Designing a minibinder against a chalcone isomerase domain-containing protein

The target, a chalcone isomerase domain-containing protein from Bdellovibrionota (possibly a single domain of it): MRFALLIISLLLSQKLWSATCNDVTMPDSVNIKSKDLVLNGMGTRKATWLKVKVYVGGLYLSKKTTDADDILSQPYPKYLRMHFVRDVDGKKLKEGWVEGFEAAVEFNTRNMLQAQIDQFVGMMEDVNKNDEIVLTFTDKGVEVDIKNKQKGSIEGEKFSKALLSVWFVKARDEGLRDGLQGVEKCN

The starting binder, 93 residues long: QNMSDEEAEKLIDRLEKEVEEFLDKLRKREDSGEEATVEEEAEDRRTRKELAKIWEIVEEVADRNPKFRPRVDEIEKLGEEIEEYMDGHDGLI

In silico complex, binder last:
């Protein structure tokens, strides 16, 4: 009995550090490409005139910051986890990405990146509630995981920055932006 | 968040009725071939703001009590149809 109590006490001293936003829980840190990244913030995408919850995003960085310019300029890797809270068809995802790039990225830069944008958009498929899209941003490009499957990667640091800009430059959802920046705990 | 089931049902009833009435108004305007006046567009924006506030509460109720989810999902479908009458679209990303 004394040894069993000692083992139970040691196991109970282990705590998992995590954050929760709209019933979606994410760890406070992850190891990506042999780097420890910290959860900078979480936010909820609320879309349409009804502000329907679409996904909960979590942004992981090497160093916490509330400054969007610092988010974009920090060393790689950076990691963005999108946890869907409703079903979304692939066509609507494709349209959403195109609109995101058009808002965030200047025309000449989009034109230079059009092949990479088309490749990324072409990876989209239907997602259901609790499916995830996970983006790993590197100085070599973006690695894309959908529904826990590797879809491939899109080459180029310029594409990494352009895609990450979708959430921070002329953001269409300020609540989501503020959550990911750690300005707000969650929306 | 301490809403009783009876209170939740009444709020969902209200939201459903008002969303259906608003959608019916939009359908009738479309069928008549008439465009909204400046005053009508302003009224429509106010109606959407009011309904969106009620929707947020109802959505939280359905999140906490799944028995309301099917009915709340049907109201959301009506909201998607209302979106089709709006200029511009709010993408999902």
């Amino acid at each position: 009995m004394r040894f069993a109590l000692l083992i139970i006490s040691l196991l109970l001293s282990q705590k998992l550090w995590s954050a929760t936003c709209n019933d979606v829980t994410m760890p406070d840190s992850v190891n990506i490409k042999s780097k420890d990244l910290v959860l900078n913030g979480m936010g909820t995408r609320k879309a349409t005139w009804l502000k329907v919850k679409v996904y909960v995003g979590g942004l992981y960085l090497s160093k916490k910051t509330t400054d969007a310019d610092d988010i974009l300029s920090q060393p790689y890797p950076k990691y963005l986890r999108m946890h869907f809270v409703r079903d979304v068809d692939g066509k609507k995802l494709k349209e959403g990405w195109v609109e995101g790039f058009e808002a965030a990225v200047e025309f000449n830069t989009r034109n230079m990146l059009q092949a990479q944008i088309d490749q990324f958009v072409g990876m989209m498929e239907d997602v259901n509630k609790n499916d995830e899209i996970v983006l790993t941003f590197t100085d070599k490009g973006v690695e894309v995981d959908i529904k826990n499957k590797q879809k491939g990667s899109i080459e180029g640091e310029k594409f990494s920055k352009a895609l990450l800009s979708v959430w921070f430059v002329k953001a269409r959802d300020e609540g989501l932006r503020d959550g990911l920046q750690g300005v707000e705990k969650c929306n | 968040q301490n809403m009783s089931d009876e209170e939740a049902e009444k709020l969902i009833d209200r939201l459903e009725k008002e969303v259906e009435e608003f959608l019916d108004k939009l359908r009738k305007r479309e069928d008549s071939g008439e465009e909204a006046t400046v005053e009508e567009e302003a009224e429509d924006r106010r109606t959407r703001k009011e309904l969106a506030k009620i929707w947020e509460i109802v959505e939280e109720v359905a999140d906490r009590n799944p028995k309301f989810r099917p009915r709340v999902d049907e109201i959301e479908k009506l909201g998607e149809e209302i979106e089709e009458y709006m200029d511009g679209h709010d993408g999902l990303i």

The binder's second and third helices meet a hydrophobic stretch of the target formed by Trp49, Leu50 and Val52, with the target's positively charged Lys53 and Arg86 nearby. The binder's C-terminal tail extends over target Arg45 and Arg172 to a patch that includes Val54, Val88 and Trp97.

All structures and binding outcomes here are computer predictions, and none is measured. Each design adds binder mutations to the baseline, meaning the best design so far, which is initially the starting binder.

Q: What does Arg48Lys + Asp90Ser + Leu92Tyr do?

A: Computed binding goes down sharply. In the baseline, Arg48 on helix 2 rests against target Trp49. In the tail, Asp90 forms salt bridges with target Arg45 and Arg172, while Leu92 sits among target Val54, Val88 and Lys92. The mutant cannot be placed reliably, so the cause is unclear.

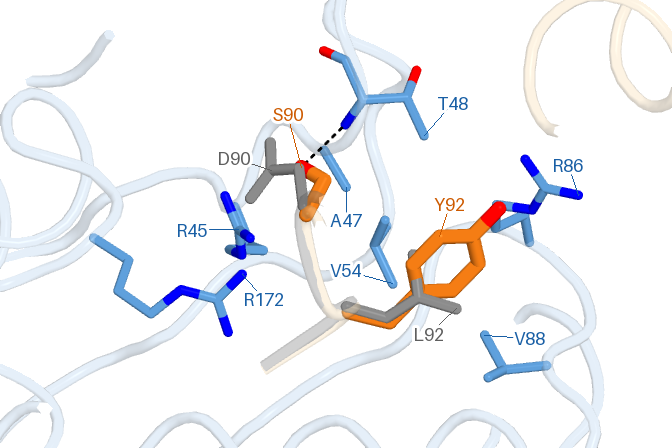
Leu92Tyr and Asp90Ser, with old side chains in gray and new ones in orange, near target Arg45, Val54, Val88 and Arg172 in blue. These views use one predicted model apiece and draw its polar contacts as dashes; a bond that most other predictions lack is treated as absent in the text.

Q: How does Trp55Tyr + Glu76Tyr + Leu92Glu fare?

A: It is predicted to bind far more weakly. Binder Trp55 on helix 2 covers target Leu50 and Val52, and Glu76 on helix 3 touches that valine and pairs with target Arg86. Putting a charge in Leu92's largely nonpolar surroundings may be costly, though no dependable structure shows this.

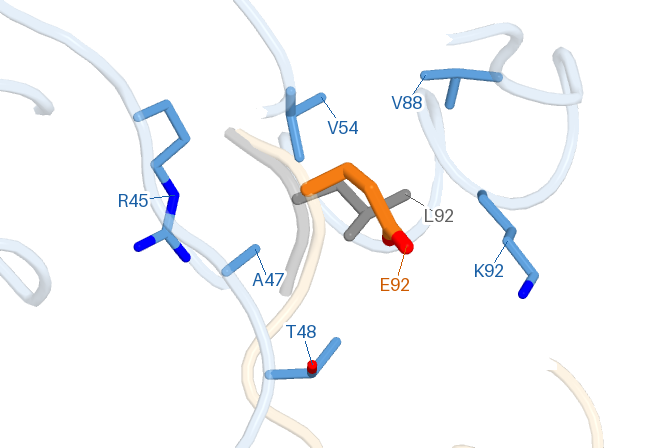
Leu92Glu beside target Val54, Val88 and Lys92.

Q: What follows from Glu56Leu + Glu76Asn + Met86Thr?

A: The modelled interface deteriorates badly, leaving the binder's position uncertain. Binder Glu56 has no stable contact to lose. Asparagine, however, lacks the charge that pairs Glu76 with target Arg86, and threonine has less reach than Met86, which lies against target Trp49. Either could contribute.

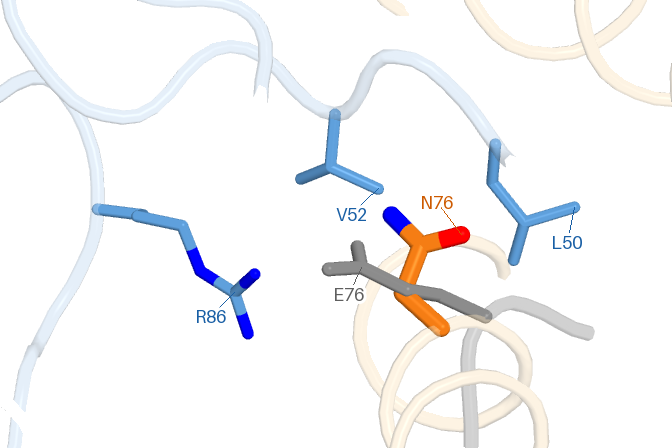
Glu76Asn with target Leu50, Val52 and Arg86.

Q: What about Glu60Tyr + Glu80Tyr + Ile93Leu?

A: This set is predicted to impair binding severely. Neither binder glutamate does much at the starting interface, whereas the terminal Ile93 lies against target Gly96 and Trp97 and hydrogen-bonds through its backbone to target Arg45. Leucine's different branching might matter, but without a trustworthy structure the tyrosines remain suspects too.

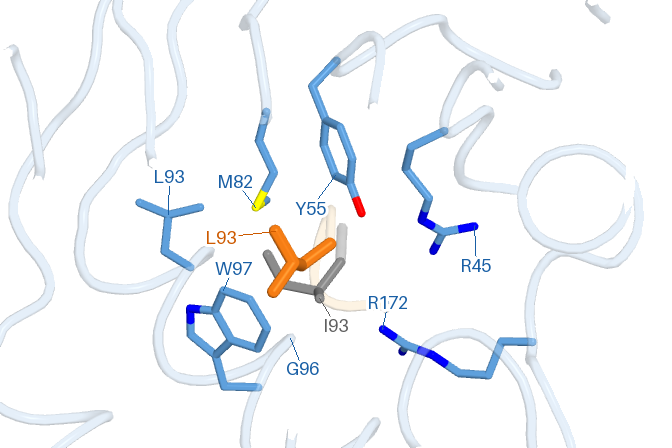
Ile93Leu near target Arg45, Gly96 and Trp97.

Q: What is the effect of Arg48Glu + Asp90Ala + Leu92Phe?

A: Computed binding falls steeply. The binder's charge reverses beside target Trp49, and a bulky ring replaces Leu92. Alanine also cannot reproduce Asp90's polar contacts, including a hydrogen bond to the backbone of target Thr48. The new contacts are too uncertain to interpret.

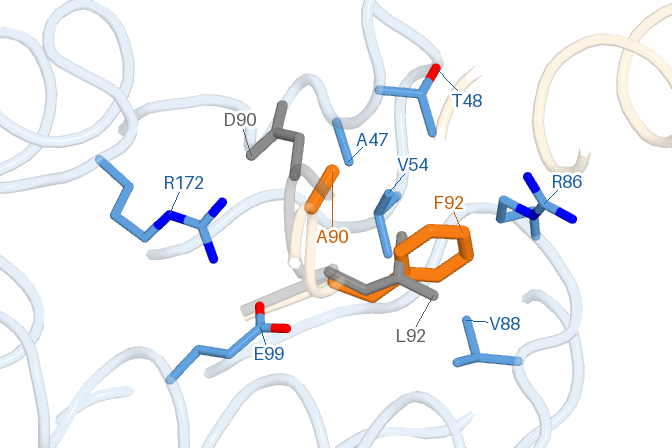
Leu92Phe and Asp90Ala with target Thr48, Val54, Val88 and Arg172.

Q: How does Asp63Glu + Glu80Thr + Met86Lys compare with the baseline?

A: It is predicted to bind more weakly. On helix 2, Glu63 preserves the salt bridge to target Lys53. Binder Thr80 gives up a marginal touch on target Arg86, and Lys86 loses methionine's contact with target Trp49. That lost hydrophobic cover is a plausible cause, though it is not tested alone.

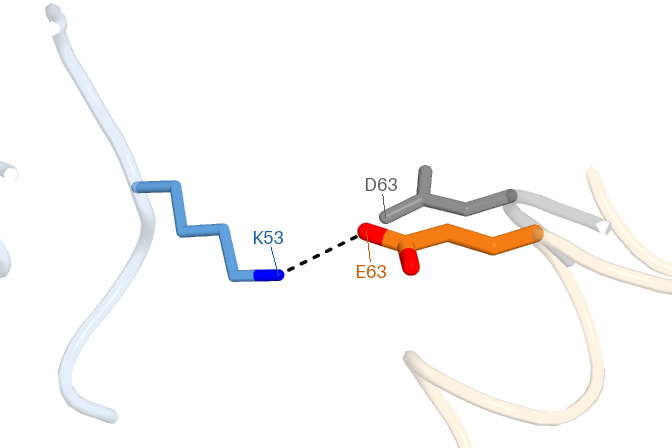
Asp63Glu next to target Lys53.

Q: What happens with Arg48Gln + Asp90Glu + Leu92Asn?

A: The modelled interface deteriorates greatly, and no reliable arrangement emerges. Binder Gln48 removes a charge beside target Trp49, while Glu90 keeps its charge on a longer arm. Polar Asn92 would probably suit target Val54 and Val88 less well than leucine does.

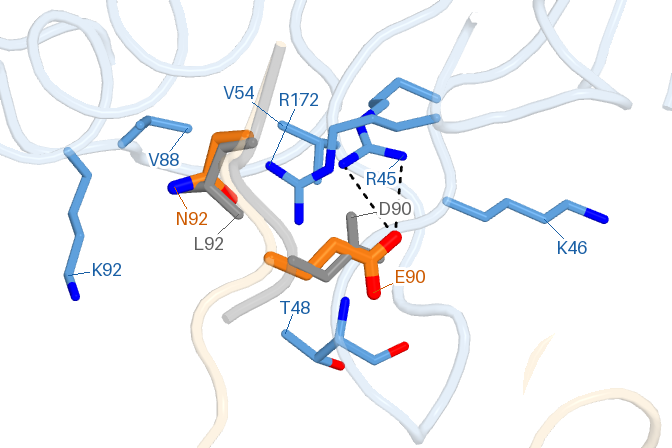
Leu92Asn and Asp90Glu among target Arg45, Val54, Val88 and Arg172.

Q: And Glu80Trp + Glu83Leu + Gly91Trp?

A: Predicted binding is much weaker. In the baseline, Glu83 on helix 3 touches target Thr48 and Trp49, and Gly91's backbone hydrogen-bonds to target Arg45 and Glu99. Replacing that glycine with tryptophan may crowd or reshape the tail, but the model cannot settle where this binder sits.

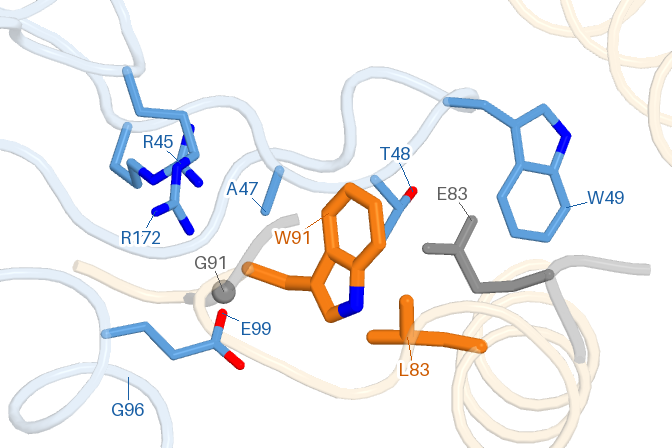
Gly91Trp and Glu83Leu near target Arg45, Thr48, Trp49 and Glu99.

Q: What comes of Arg48Phe + Ile82Phe + Met86Leu?

A: Computed binding goes down a long way. All the replaced residues contact target Trp49, from helix 2, helix 3 and the tail respectively. Added rings might overfill the space around that tryptophan, an inference with no firm structure behind it.

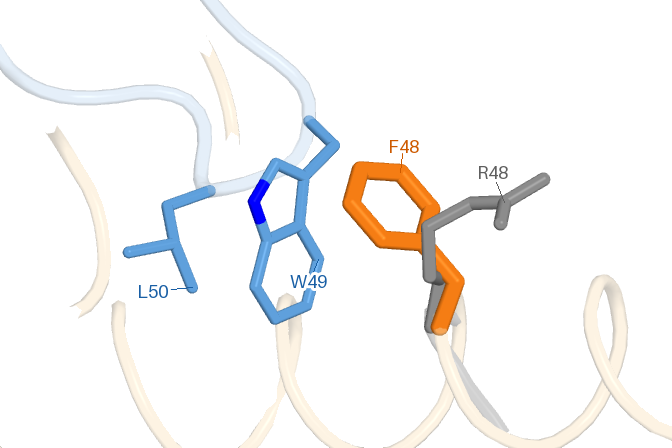
Arg48Phe, laid onto the baseline's pose, beside target Trp49 and Leu50.

Q: How does Leu51Ile + Glu56Met + Asp90Asn turn out?

A: It is predicted to impair binding greatly. Binder Ile51 still contacts target Trp49, and position 56 remains unengaged. Asn90 hydrogen-bonds to target Arg45 and touches Thr48, but loses aspartate's salt bridges, its contact with target Ala47 and its bond to the Thr48 backbone. The visible changes centre on position 90, although the other mutations may contribute.

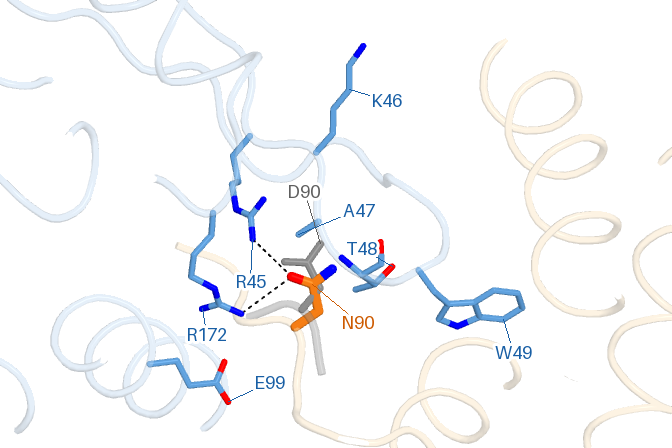
Asp90Asn with target Arg45, Ala47, Thr48 and Arg172.

Q: What does Leu51Trp + Glu60Leu + Glu76Ser do?

A: The modelled interface deteriorates markedly. Binder Glu60 has no lasting contact, but Leu51 adjoins target Trp49, where tryptophan may be too large. Serine also cannot keep Glu76's salt bridge to target Arg86. With the binder's placement unresolved, both explanations are tentative.

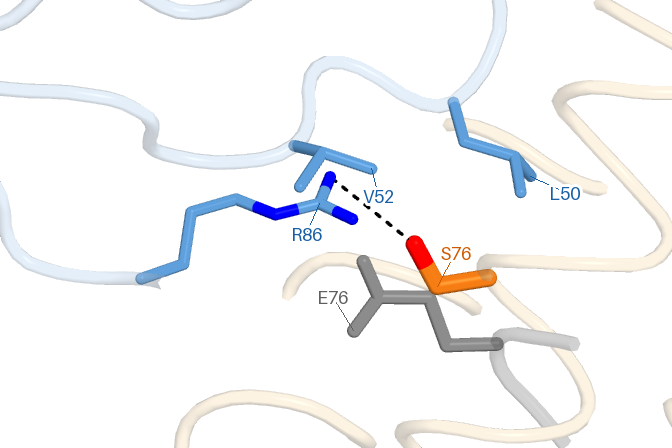
Glu76Ser near target Leu50, Val52 and Arg86.

Q: What about Trp55Phe + Arg69Ser + Asp90Ser?

A: Computed binding goes up substantially, and this design becomes the baseline. Binder Phe55 covers target Leu50 and Val52 as tryptophan does, and position 69 on helix 3 stays out of contact. Ser90 gives up the salt bridges but hydrogen-bonds to target Arg45 and the Thr48 backbone, so a negative charge is dispensable here. Binder Ala52 now meets target Leu50, and binder Glu59 touches target Lys53 and bonds to its backbone. The smaller ring may let helix 2 settle closer, though no mutation can be credited alone.

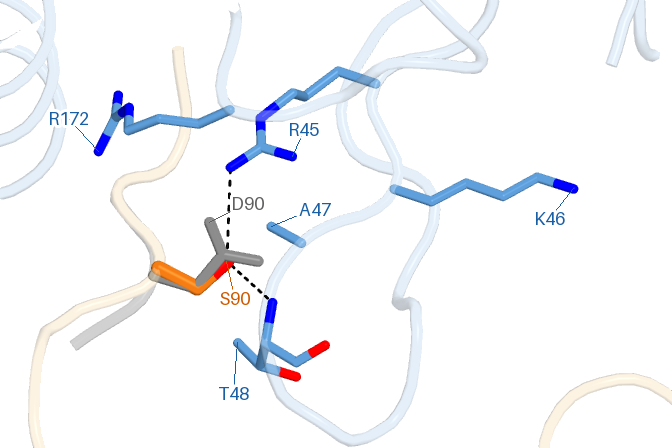
Asp90Ser beside target Arg45, Thr48 and Arg172.

Q: What happens with Glu76Ile + Ile82Val + His89Lys?

A: The design is predicted to bind more tightly, and these mutations join the baseline. Binder Ile76 keeps the contact with target Val52, now nonpolar against nonpolar. Its former partner, target Arg86, pairs with binder Glu59 and Asp73 instead. Val82 stays against target Trp49, joined by Val19 from helix 1. Lys89's backbone bonds to target Arg172, which His89 only grazes in the previous baseline. The gain may reflect better matching of both greasy and charged groups, despite a lost hydrogen bond from binder Glu83 to the Trp49 backbone.

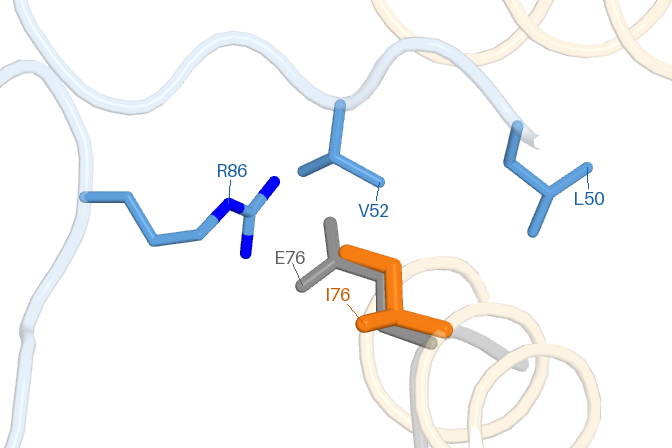
Glu76Ile with target Leu50, Val52 and Arg86.

Q: How does Arg48Lys + Ala52Met + Ile54Gln fare?

A: Computed binding is about the same, so the baseline stays. Binder Lys48 still lies against target Trp49, Met52 reaches target Lys51 as well as Leu50, and position 54 remains uninvolved. Binder Phe22 also meets Trp49, but Glu59 loses its bridge to target Arg86. Gains and losses may cancel.

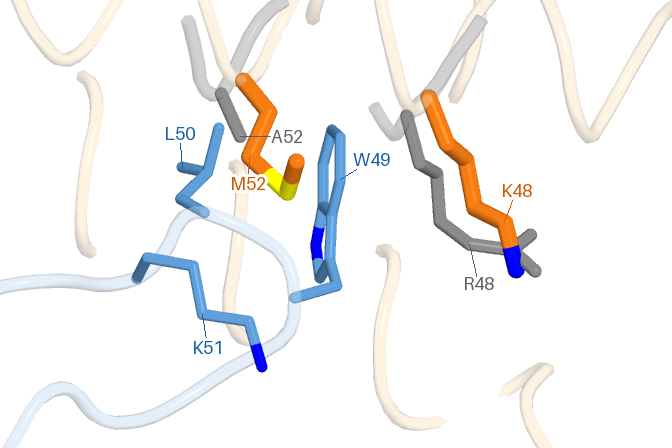
Ala52Met and Arg48Lys along target Trp49, Leu50 and Lys51.

Q: What follows from Glu59Trp + Glu60Phe + Lys89Arg?

A: Binding is predicted to be far weaker. Binder Trp59 lies across target Lys53, Val85 and Arg86 without glutamate's hydrogen bond or salt bridge, and Phe60 finds no stable partner. Arg89 touches target Glu99 instead of bonding to Arg172, while binder Asp63 switches from target Lys53 to Lys129. This basic patch appears to prefer acids to aromatic bulk.

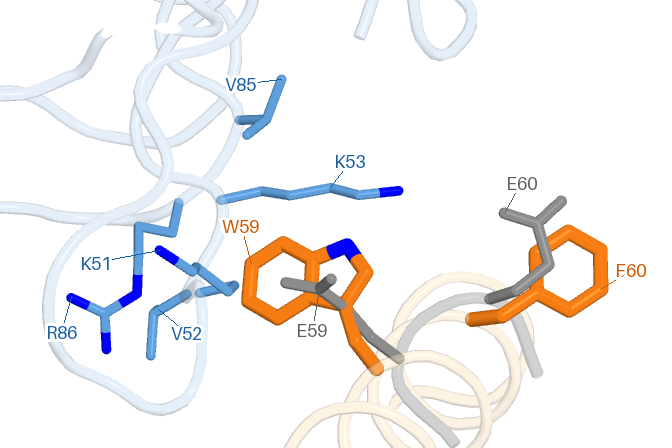
Glu59Trp and Glu60Phe near target Lys53, Val85 and Arg86.

Q: What is the effect of Ala52Lys + Glu83Asp + Leu92Tyr?

A: Predicted binding holds roughly level, and the baseline is kept. Binder Lys52 adds contact with target Lys51, and Asp83 stays on target Thr48. Tyr92 retains leucine's contacts, adds target Ala47 and Thr48, and bonds backbone to backbone with target Lys92, although Ser90 loses its bond to Thr48. Each mutation from the first design has now been tolerated in another setting, which suggests that their effects depend on context.

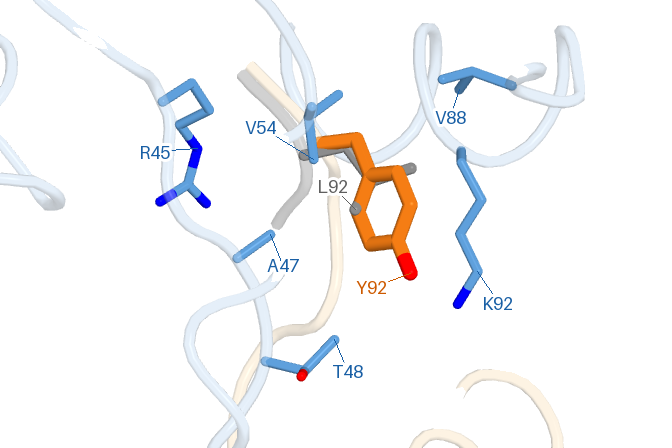
Leu92Tyr among target Ala47, Thr48, Val54, Val88 and Lys92.

Q: What does Phe55Ser + Asp63Met + Leu92Ile do?

A: Computed binding goes down. Binder Ser55 still touches target Leu50 and bonds to its backbone, but no longer reaches Val52. Met63 loses the salt bridge to target Lys53, while Ile92 keeps leucine's contacts and adds target Leu93. The losses on helix 2 seem to outweigh the gains, which include a bridge from binder Glu56 to target Lys46.

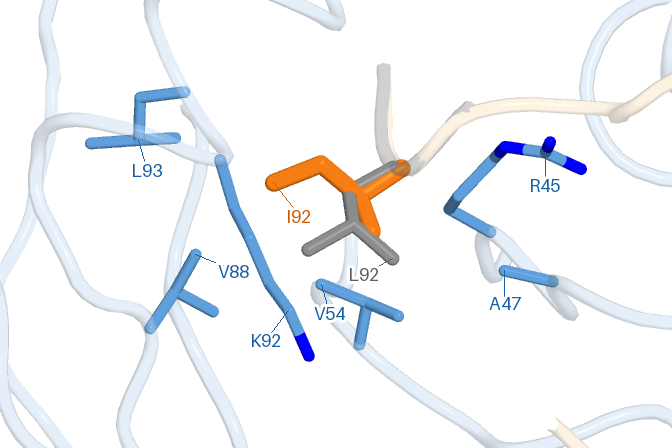
Leu92Ile beside target Val54, Val88, Lys92 and Leu93.

The best design overall carries Trp55Phe + Arg69Ser + Glu76Ile + Ile82Val + His89Lys + Asp90Ser and is predicted to bind far more tightly than the starting binder.

Its sequence: QNMSDEEAEKLIDRLEKEVEEFLDKLRKREDSGEEATVEEEAEDRRTRKELAKIFEIVEEVADRNPKFSPRVDEIIKLGEEVEEYMDGKSGLI

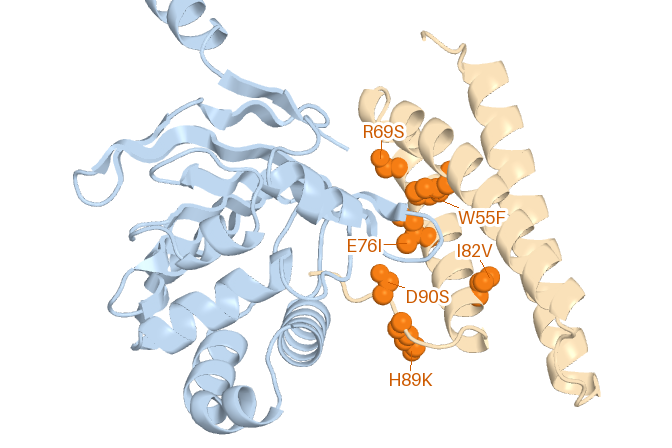
The final complex, with the target in pale blue, the binder in pale orange and the mutated side chains as orange spheres.

The predictions favor a binder that surrounds target Trp49 with aliphatic groups, here from Val19, Arg48, Leu51, Val82 and Met86, and covers target Leu50 and Val52 with Ala52, Phe55 and Ile76. They also favor acids at binder positions 59, 63 and 73, facing target Lys53 and Arg86. In the tail, the favored pattern is a small hydrogen-bonding serine at 90, glycine at 91, leucine or possibly tyrosine at 92, and isoleucine at 93, with the backbone engaging target Arg45 and Arg172.

The predictions disfavor designs that put large rings at binder positions 48, 51, 82 or 91, remove the acid at 59 or 63, or place glutamate or asparagine at 92. Because every design changes several residues together, these preferences are inferred from combinations.